Substitutions in an antibody Fv against a bacterial MOSC domain-containing protein

The target was a bacterial MOSC domain-containing protein, possibly a single domain of it: MSTAILNKIYIYPEKDAPCKELEVCEALAESGLTGDRRRSRRRSVTLLSSEVWADTIAGLGIDLSPVTRRANLLVSGVDLQAAVGRRLQVGEVVLKVWGETEPCQKMDDKFQGLQQALAPEMRGGVCAEVEQQGRFRVGDEILLVEPA

The starting Fv, numbered sequentially along each chain, was: VH: EVKLHQSGAELVNPGASVKISCKAPGYTFISNYTEWVKQRPGHGLEWIGEINPKYGKTNYNEKFKDKATFTADTSSNTAYMQLSSLTSDDSAVYYCAKEDVHYWGQGTTVTVSS VL: DIELTQSPSSMYASLGERVTITCKASQDIDGLFNWFQQKPGKSPKTLIYHTNNLADGVPSRFSGSGSGQDYSLIISSLEFEDMGIYYCLQDYNNRLTFGGGTKLELK

Here is the predicted structure of the unmutated complex.
């Protein structure tokens, strides 16, 4: 059994603001992560795989922090592409995964070729909606859950 | 296949109120918002608002905030929209929808006599 | 409010014809865009969600495309059962808005 873990929590209080790293966070069903900028409900929480990011960056021969992607949750040990249409439980929170967070031209502004490198296999991460609100923290196990 | 079942047609007098119901399967009802939509010939489709049955959160289109009131009863897996102070402009077909408007109810026709 | 400008408002087409319906949003809506069909006297039926995802039970002749502000619904080969009114819909800012509709009739 591979252990799926929440490694980092990032919020972005305003568009283009520097990230703020949290140890504990609250997620709300209407608005997403407390302290994060306003987002649409279905894209209120974004997740990025640390392993997939590392492989992508290594393939480009560079060293870029995953903060460059500006996702909310950095996770390991979970297949985010397989989670699309399903639910992830983190602490008290349940996230419904809606689809890919498609990389845009801003990634190429960071490094030419990054957008294309993130395109296959949803390497740029996934977006989700908060279906069950509550608190969660760095180090929480991530569980792929089914509706009953 | 998810089926949303709405209450039947209503013929009502001006000034009255009507309450429209929308019943969904339990797991679908609790886990997502119920959307309410108005359709009149010549006026297209208008979003009235939504309710999250699990947390009781409501969002109203400002145009309808004094007209519509949403409630939900989780024990019966039913969402409700009450329309008050009815006028002829309220004569329309009203729909509920769920799963980000993926599933639609069959519609409820409200006719306000003039 | 995000305004959706849908084109055309009505059209006639022949069986087997390729049909394209377009919808333009007043701002970038990041692909949170749906298409649905409504036949006379019936409730709406979702065809496409999130720009290009085909809803369950919808024939493969339907497809969607677009990004940013510009979105299209395509029927690759029109069939008799495809008559009706087609609407676009966005849910970008948790406030739904609809296009004005496209009435599709057979010649």
């Amino acid at each position: 059994m591979s252990t799926a873990i929440l490694n980092k929590i990032y919020i972005y209080p305003e568009k283009d603001a520097p990230c703020k790293e949290l140890e504990v966070c609250e997620a709300l069903a209407e608005s997403g992560l407390t302290g994060d900028r306003r987002r649409s409900r279905r894209r209120s929480v974004t997740l990025l795989s640390s392993e997939v990011w590392a492989d992508t960056i290594a393939g480009l021969g560079i060293d870029l922090s995953p903060v460059t992607r500006r996702a909310n949750l950095l996770v390991s040990g979970v297949d985010l592409q397989a989670a699309v249409g399903r639910r992830l439980q983190v602490g008290e929170v349940v996230l419904k995964v809606w689809g890919e967070t498609e990389p845009c031209q801003k990634m190429d502004d960071k490094f030419q070729g990054l957008q294309q490198a993130l395109a296959p296999e949803m390497r740029g991460g996934v977006c989700a909606e908060v279906e069950q609100q509550g608190r969660f923290r760095v180090g929480d196990e991530i569980l792929l859950v089914e509706p009953a | 296949e998810v089926k949303l079942h709405q209450s039947g047609a209503e013929l009502v007098n001006p000034g009255a109120s009507v309450k429209i119901s929308c019943k969904a399967p339990g797991y679908t009802f609790i886990s997502n918002y119920t959307e309410w939509v108005k359709q009149r010939p010549g006026h297209g489709l208008e979003w009235i608002g939504e309710i999250n049955p699990k947390y009781g959160k409501t969002n109203y289109n400002e145009k309808f905030k004094d007209k519509a009131t949403f409630t939900a009863d989780t024990s019966s897996n039913t969402a409700y929209m009450q329309l008050s102070s009815l006028t002829s402009d309220d004569s329309a077909v009203y729909y509920c929808a769920k799963e980000d408007v993926h599933y639609w109810g069959q519609g409820t026709t409200v006719t306000v006599s003039s | 409010d995000i305004e959706l400008t849908q084109s055309p408002s009505s059209m006639y087409a022949s069986l087997g014809e390729r049909v394209t319906i377009t919808c333009k949003a007043s701002q970038d809506i990041d692909g949170l865009f749906n298409w649905f069909q409504q036949k006379p006297g019936k409730s709406p039926k979702t065809l496409i969600y999130h720009t290009n995802n085909l809803a369950d039970g919808v024939p493969s002749r339907f497809s969607g495309s677009g990004s940013g502000q510009d979105y299209s619904l395509i029927i690759s080969s029109l069939e008799f059962e495809d008559m009706g009114i087609y609407y676009c819909l966005q849910d970008y800012n948790n406030r739904l808005t609809f296009g004005g509709g496209t009435k599709l009739e057979l010649k």

All structures and binding effects described here came from computation, not from measurement.

The first mutant changed VL glycine 31 to histidine, and one would expect it to bind the target more tightly than the starting design. The glycine, in CDR-L1, had made no lasting contact, whereas the histidine ring lay against target Glu102 and hydrogen-bonded to it, which probably explained the gain. Elsewhere, VL Tyr49 settled against target Trp98, and VL Asp30 lost its packing with target Arg43. This mutant became the reference.

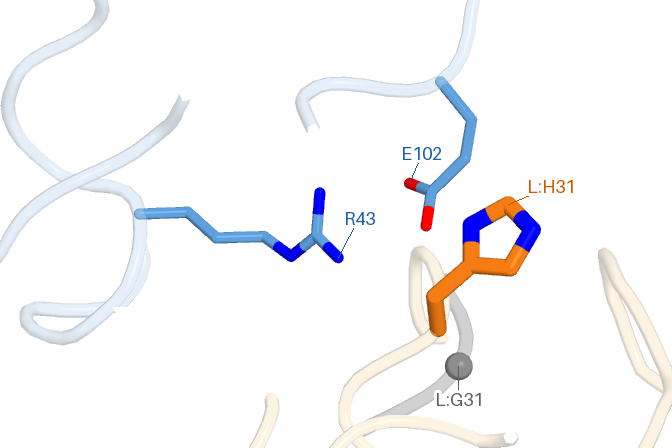
VL glycine 31 to histidine is shown near target Arg43 and Glu102, with the old residue in gray, the new in orange and the target's residues in blue. Throughout, dashed lines are the polar contacts of just the one model drawn; a bond that most other predictions lack is treated as absent in the text.

Changing VH serine 31 to tyrosine together with VL leucine 32 to aspartate was predicted to raise binding. In CDR-H1, the serine had only grazed target Glu131, while the larger tyrosine rested on Glu131 and Gln132. In CDR-L1, the aspartate kept the leucine's packing against target Arg43 and added a salt bridge to it. VH Asn32 also gained a hydrogen bond to target Glu131. Either the added surface or the matched charge could have been responsible, and both substitutions entered the reference.

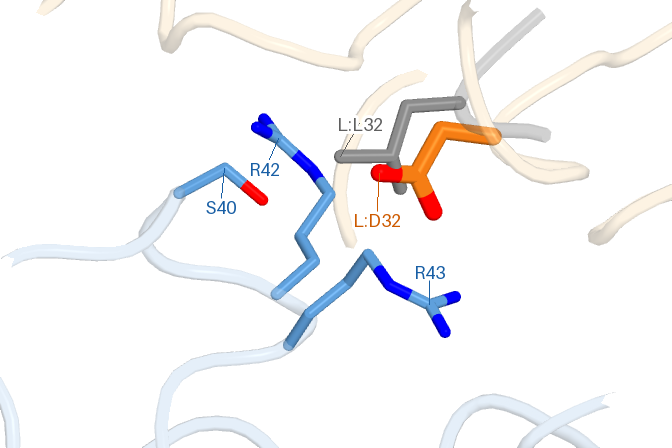
VL leucine 32 to aspartate is shown with target Ser40, Arg42 and Arg43.

The mutant carrying VH tyrosine 55 to phenylalanine and VL tyrosine 92 to asparagine was modelled to engage the target far less strongly than the reference did. VH Tyr55, in CDR-H2, had lain against target Ala29 and Gln133 and hydrogen-bonded to the Gln133 backbone. VL Tyr92, in CDR-L3, had leaned on target Arg43 and bonded through its own backbone to Ser40. The mutant could not be placed reliably on the target, so the missing hydroxyl and the missing ring were only possible causes. The reference was kept.

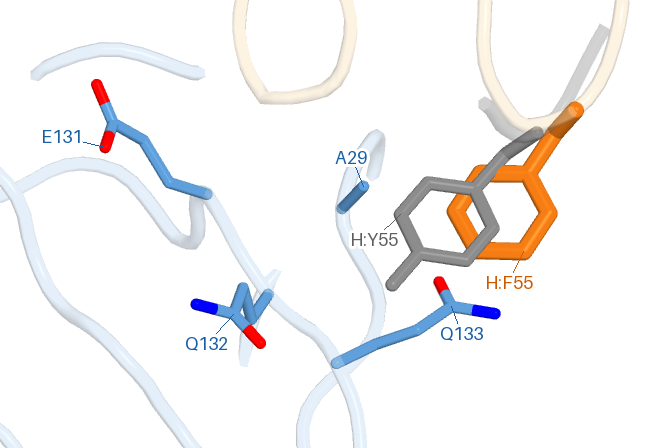
VH tyrosine 55 to phenylalanine is laid onto the earlier design's pose, beside target Ala29, Glu131, Gln132 and Gln133.

With VH tyrosine 55 to tryptophan and VL tyrosine 49 to glycine, the binder was predicted to hold the target far less firmly. No trustworthy arrangement of the complex emerged. Tryptophan may have fitted poorly beside target Ala29 and Gln133, and glycine removed the framework ring that had covered target Trp98. Neither substitution was retained.

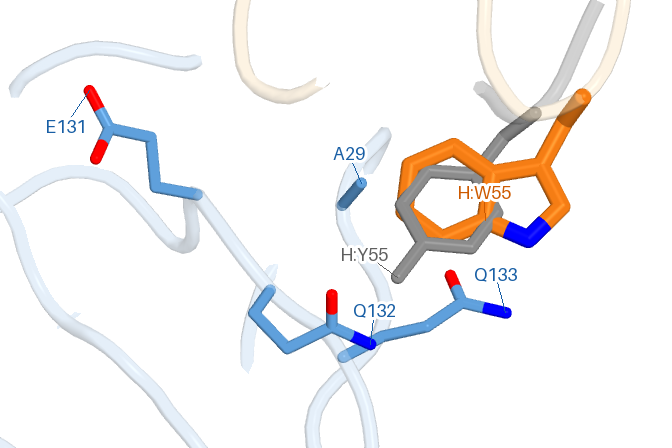
VH tyrosine 55 to tryptophan is shown with target Ala29, Glu131, Gln132 and Gln133.

After VH asparagine 52 to tyrosine and VL tyrosine 49 to methionine, the computed hold on the target was far looser than that of the reference. The asparagine, in CDR-H2, had just brushed target Ala29, and a tyrosine there may have been too bulky. Methionine was hydrophobic but offered target Trp98 no flat aromatic face. With the binding geometry again uncertain, both explanations remained inferences, and the reference stood.

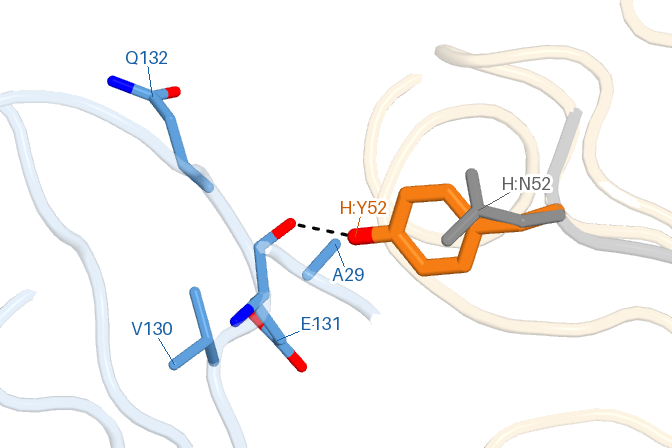
VH asparagine 52 to tyrosine is shown with target Ala29, Val130, Glu131 and Gln132.

The next mutant changed VL asparagine 52 to lysine, and one would expect it to bind about as tightly as the reference. The asparagine, in CDR-L2, had scarcely reached target Glu102, while the lysine formed salt bridges with Glu100 and Glu102. The attraction may have been offset by the cost of stripping water from the charges and ordering a flexible side chain. This mutant was not adopted.

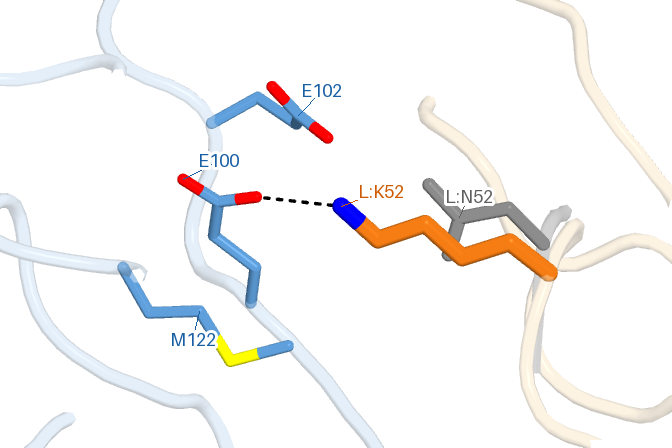
VL asparagine 52 to lysine is shown with target Glu100, Glu102 and Met122.

When VL asparagine 53 to phenylalanine and VL tyrosine 92 to valine were applied, predicted binding fell sharply. VL Asn53 had made light contact with target Val84, Trp98, Gly99 and Met122. Although that patch was largely nonpolar, it may have lacked room for a phenyl ring, and valine may have been too short to replace the tyrosine against target Arg43. There was no dependable model of the complex to settle the matter, and both substitutions were dropped.

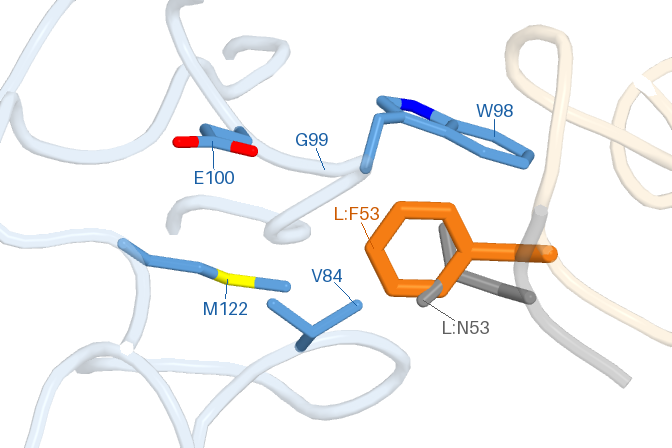
VL asparagine 53 to phenylalanine is shown with target Val84, Trp98, Gly99, Glu100 and Met122.

The mutant returning VH tyrosine 31 to serine and VL histidine 31 to glycine was computed to engage the target less strongly than the reference did. The serine merely skimmed target Glu131, and the glycine gave up the contact with target Glu102. VH Asn32 lost its hydrogen bond to target Glu131, while VH Asp100 left target Trp98 and sat near the like charge of Glu129. This supported the two rings as a pair without apportioning their effect, and both stayed in the reference.

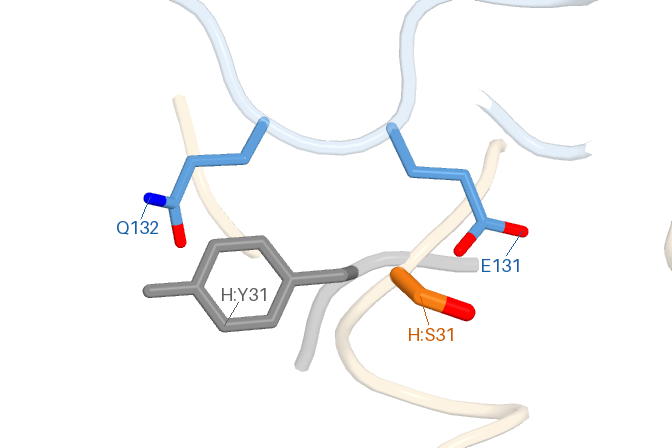
VH tyrosine 31 to serine is shown with target Glu131 and Gln132.

With VL tyrosine 49 to serine alone, the binder was predicted to hold the target far less firmly. The tyrosine had packed against target Trp98, but the serine found no stable partner. VH Tyr27 also lost a hydrogen bond to target Glu131, and a new one from VL Asn53 to the target Trp98 backbone did not compensate. This isolated the importance of VL Tyr49 and suggested that its loss could have accounted for much of the decline in the glycine and methionine mutants. The reference was unchanged.

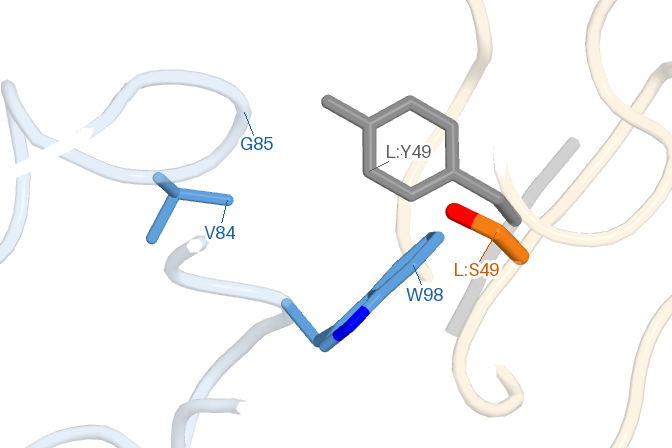
VL tyrosine 49 to serine is shown with target Val84, Gly85 and Trp98.

After VH glutamate 50 to tryptophan and VL histidine 50 to asparagine, the modelled binder held on more loosely than the reference. The tryptophan traded a salt bridge with target Arg41 for packing against Glu30. The histidine had lain over target Trp98 and Gly99 and bonded to the Glu100 backbone, whereas the asparagine hydrogen-bonded to Arg43 instead. New contacts, including a salt bridge from VH Lys57 to target Glu30, apparently fell short of these losses. Neither substitution could be blamed alone, and neither was kept.

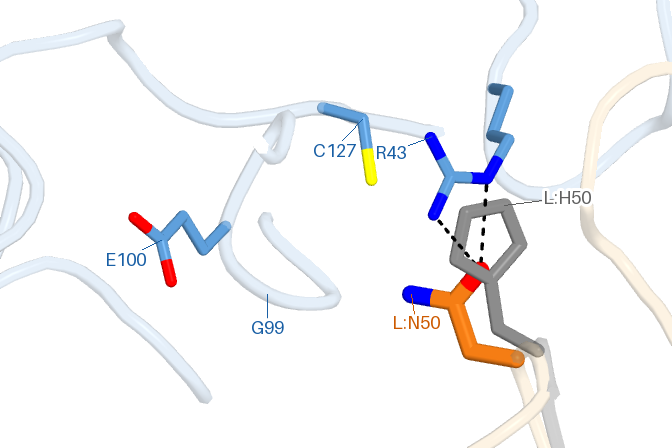
VL histidine 50 to asparagine is shown with target Arg43, Gly99, Glu100 and Cys127, the old binder laid onto the new pose.

Another mutant combined VH isoleucine 30 to leucine with VL asparagine 52 to lysine, and one would expect it to bind more tightly than the reference. The lysine again bridged to target Glu100 and Glu102, but neither residue at VH position 30 touched the target consistently. Since the lysine alone had made little difference, the contacts did not explain the gain, though a subtle adjustment of CDR-H1 was conceivable. The pair was carried into the reference.

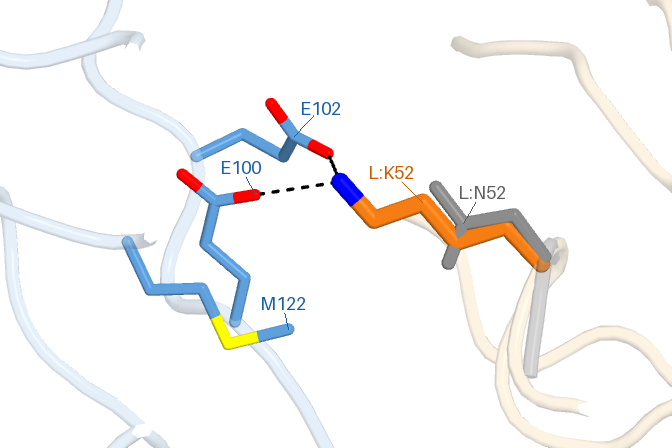
VL asparagine 52 to lysine is shown in this mutant beside target Glu100, Glu102 and Met122.

When VH aspartate 100 to leucine was applied, computed binding went up. The aspartate, in CDR-H3, had packed against target Arg42 and Trp98 and formed a salt bridge with Arg42. Leucine kept the packing without the bridge, and hydrogen bonds from the VL Asp91 backbone to target Arg42 and from VL Asn94 to target Glu30 also disappeared. A nonpolar side chain probably suited the indole ring and the arginine's hydrocarbon stem better than a partly buried charge, which in some earlier designs had also lain near target Glu129. This mutant became the reference.

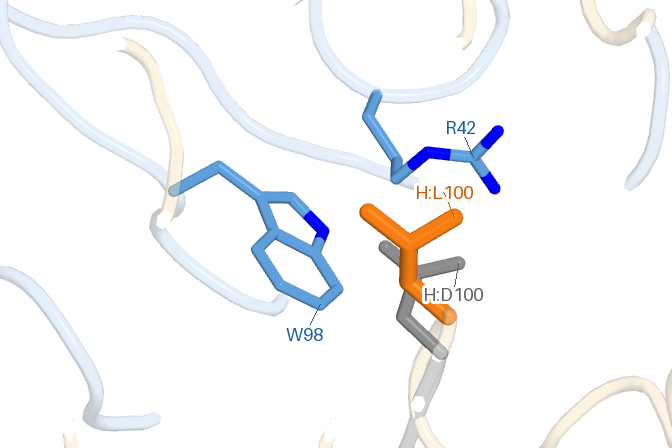
VH aspartate 100 to leucine is shown with target Arg42 and Trp98.

The mutant changing VH glutamate 50 to aspartate was predicted to engage the target about as strongly as the reference did. The shorter acid preserved the salt bridge with target Arg41, and VL Asn94 regained its hydrogen bond to target Glu30. Charge seemed to matter more than reach at this CDR-H2 position. The reference kept its glutamate.

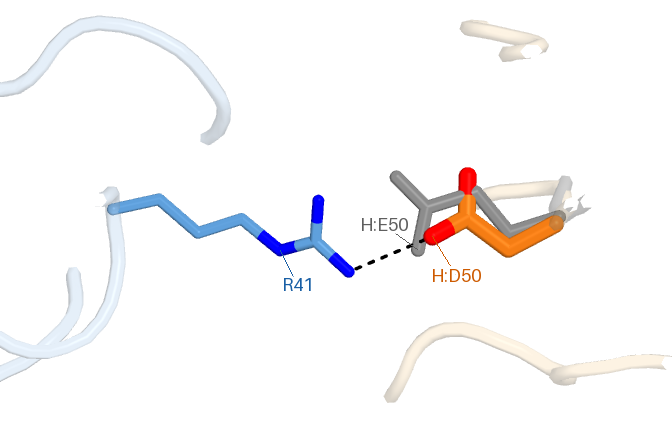
VH glutamate 50 to aspartate is shown with target Arg41.

With VL asparagine 94 to aspartate, the binder was expected to hold the target about as firmly as the reference. Both residues, in CDR-L3, lay against target Arg41 and hydrogen-bonded to its backbone. The aspartate added a salt bridge to that arginine and contact with target Ser40, but brought its charge close to target Glu30. Attraction and repulsion plausibly cancelled, and the substitution was left out.

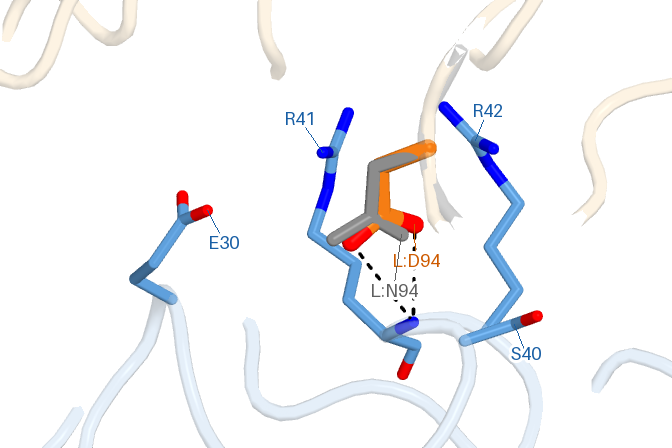
VL asparagine 94 to aspartate is shown with target Glu30, Ser40, Arg41 and Arg42.

The best design overall had acquired Leu30, Tyr31 and Leu100 in VH and His31, Asp32 and Lys52 in VL. Its interface was modelled with confidence, and it was predicted to bind far better than the starting design. Its sequence was: VH: EVKLHQSGAELVNPGASVKISCKAPGYTFLYNYTEWVKQRPGHGLEWIGEINPKYGKTNYNEKFKDKATFTADTSSNTAYMQLSSLTSDDSAVYYCAKELVHYWGQGTTVTVSS VL: DIELTQSPSSMYASLGERVTITCKASQDIDHDFNWFQQKPGKSPKTLIYHTKNLADGVPSRFSGSGSGQDYSLIISSLEFEDMGIYYCLQDYNNRLTFGGGTKLELK

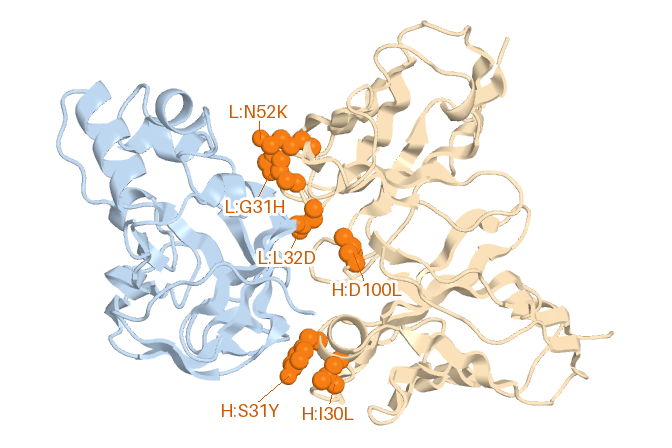
The whole final complex is shown with the target in pale blue, the binder in pale orange and the side chains that differ from the start as orange spheres.

Taken together, the predictions favored acidic side chains around the target's arginine-rich loop: VH Glu35 and either acid at VH position 50 for Arg41, VL Asp91 for Arg42, and VL Asp30 and Asp32 for Arg43. Around target Trp98 they favored aromatic and nonpolar cover, most clearly from VL Tyr49 and VH Leu100, with VL His50 alongside. Target Glu102 was well served by VL His31, while VL Lys52 was part of a gain only in company with VH Leu30. Tyrosines at VH positions 27, 31 and 55 covered the target from Glu131 to Gln133.

The predictions argued against removing the ring of VL Tyr49 or returning an acid to VH position 100, and an added acid at VL position 94, beside target Glu30, brought no clear benefit. Replacing VH Tyr55, VL His50 or VL Tyr92, or putting a large aromatic at VH position 50 or 52 or VL position 53, also looked risky, although those substitutions were only ever tried in pairs.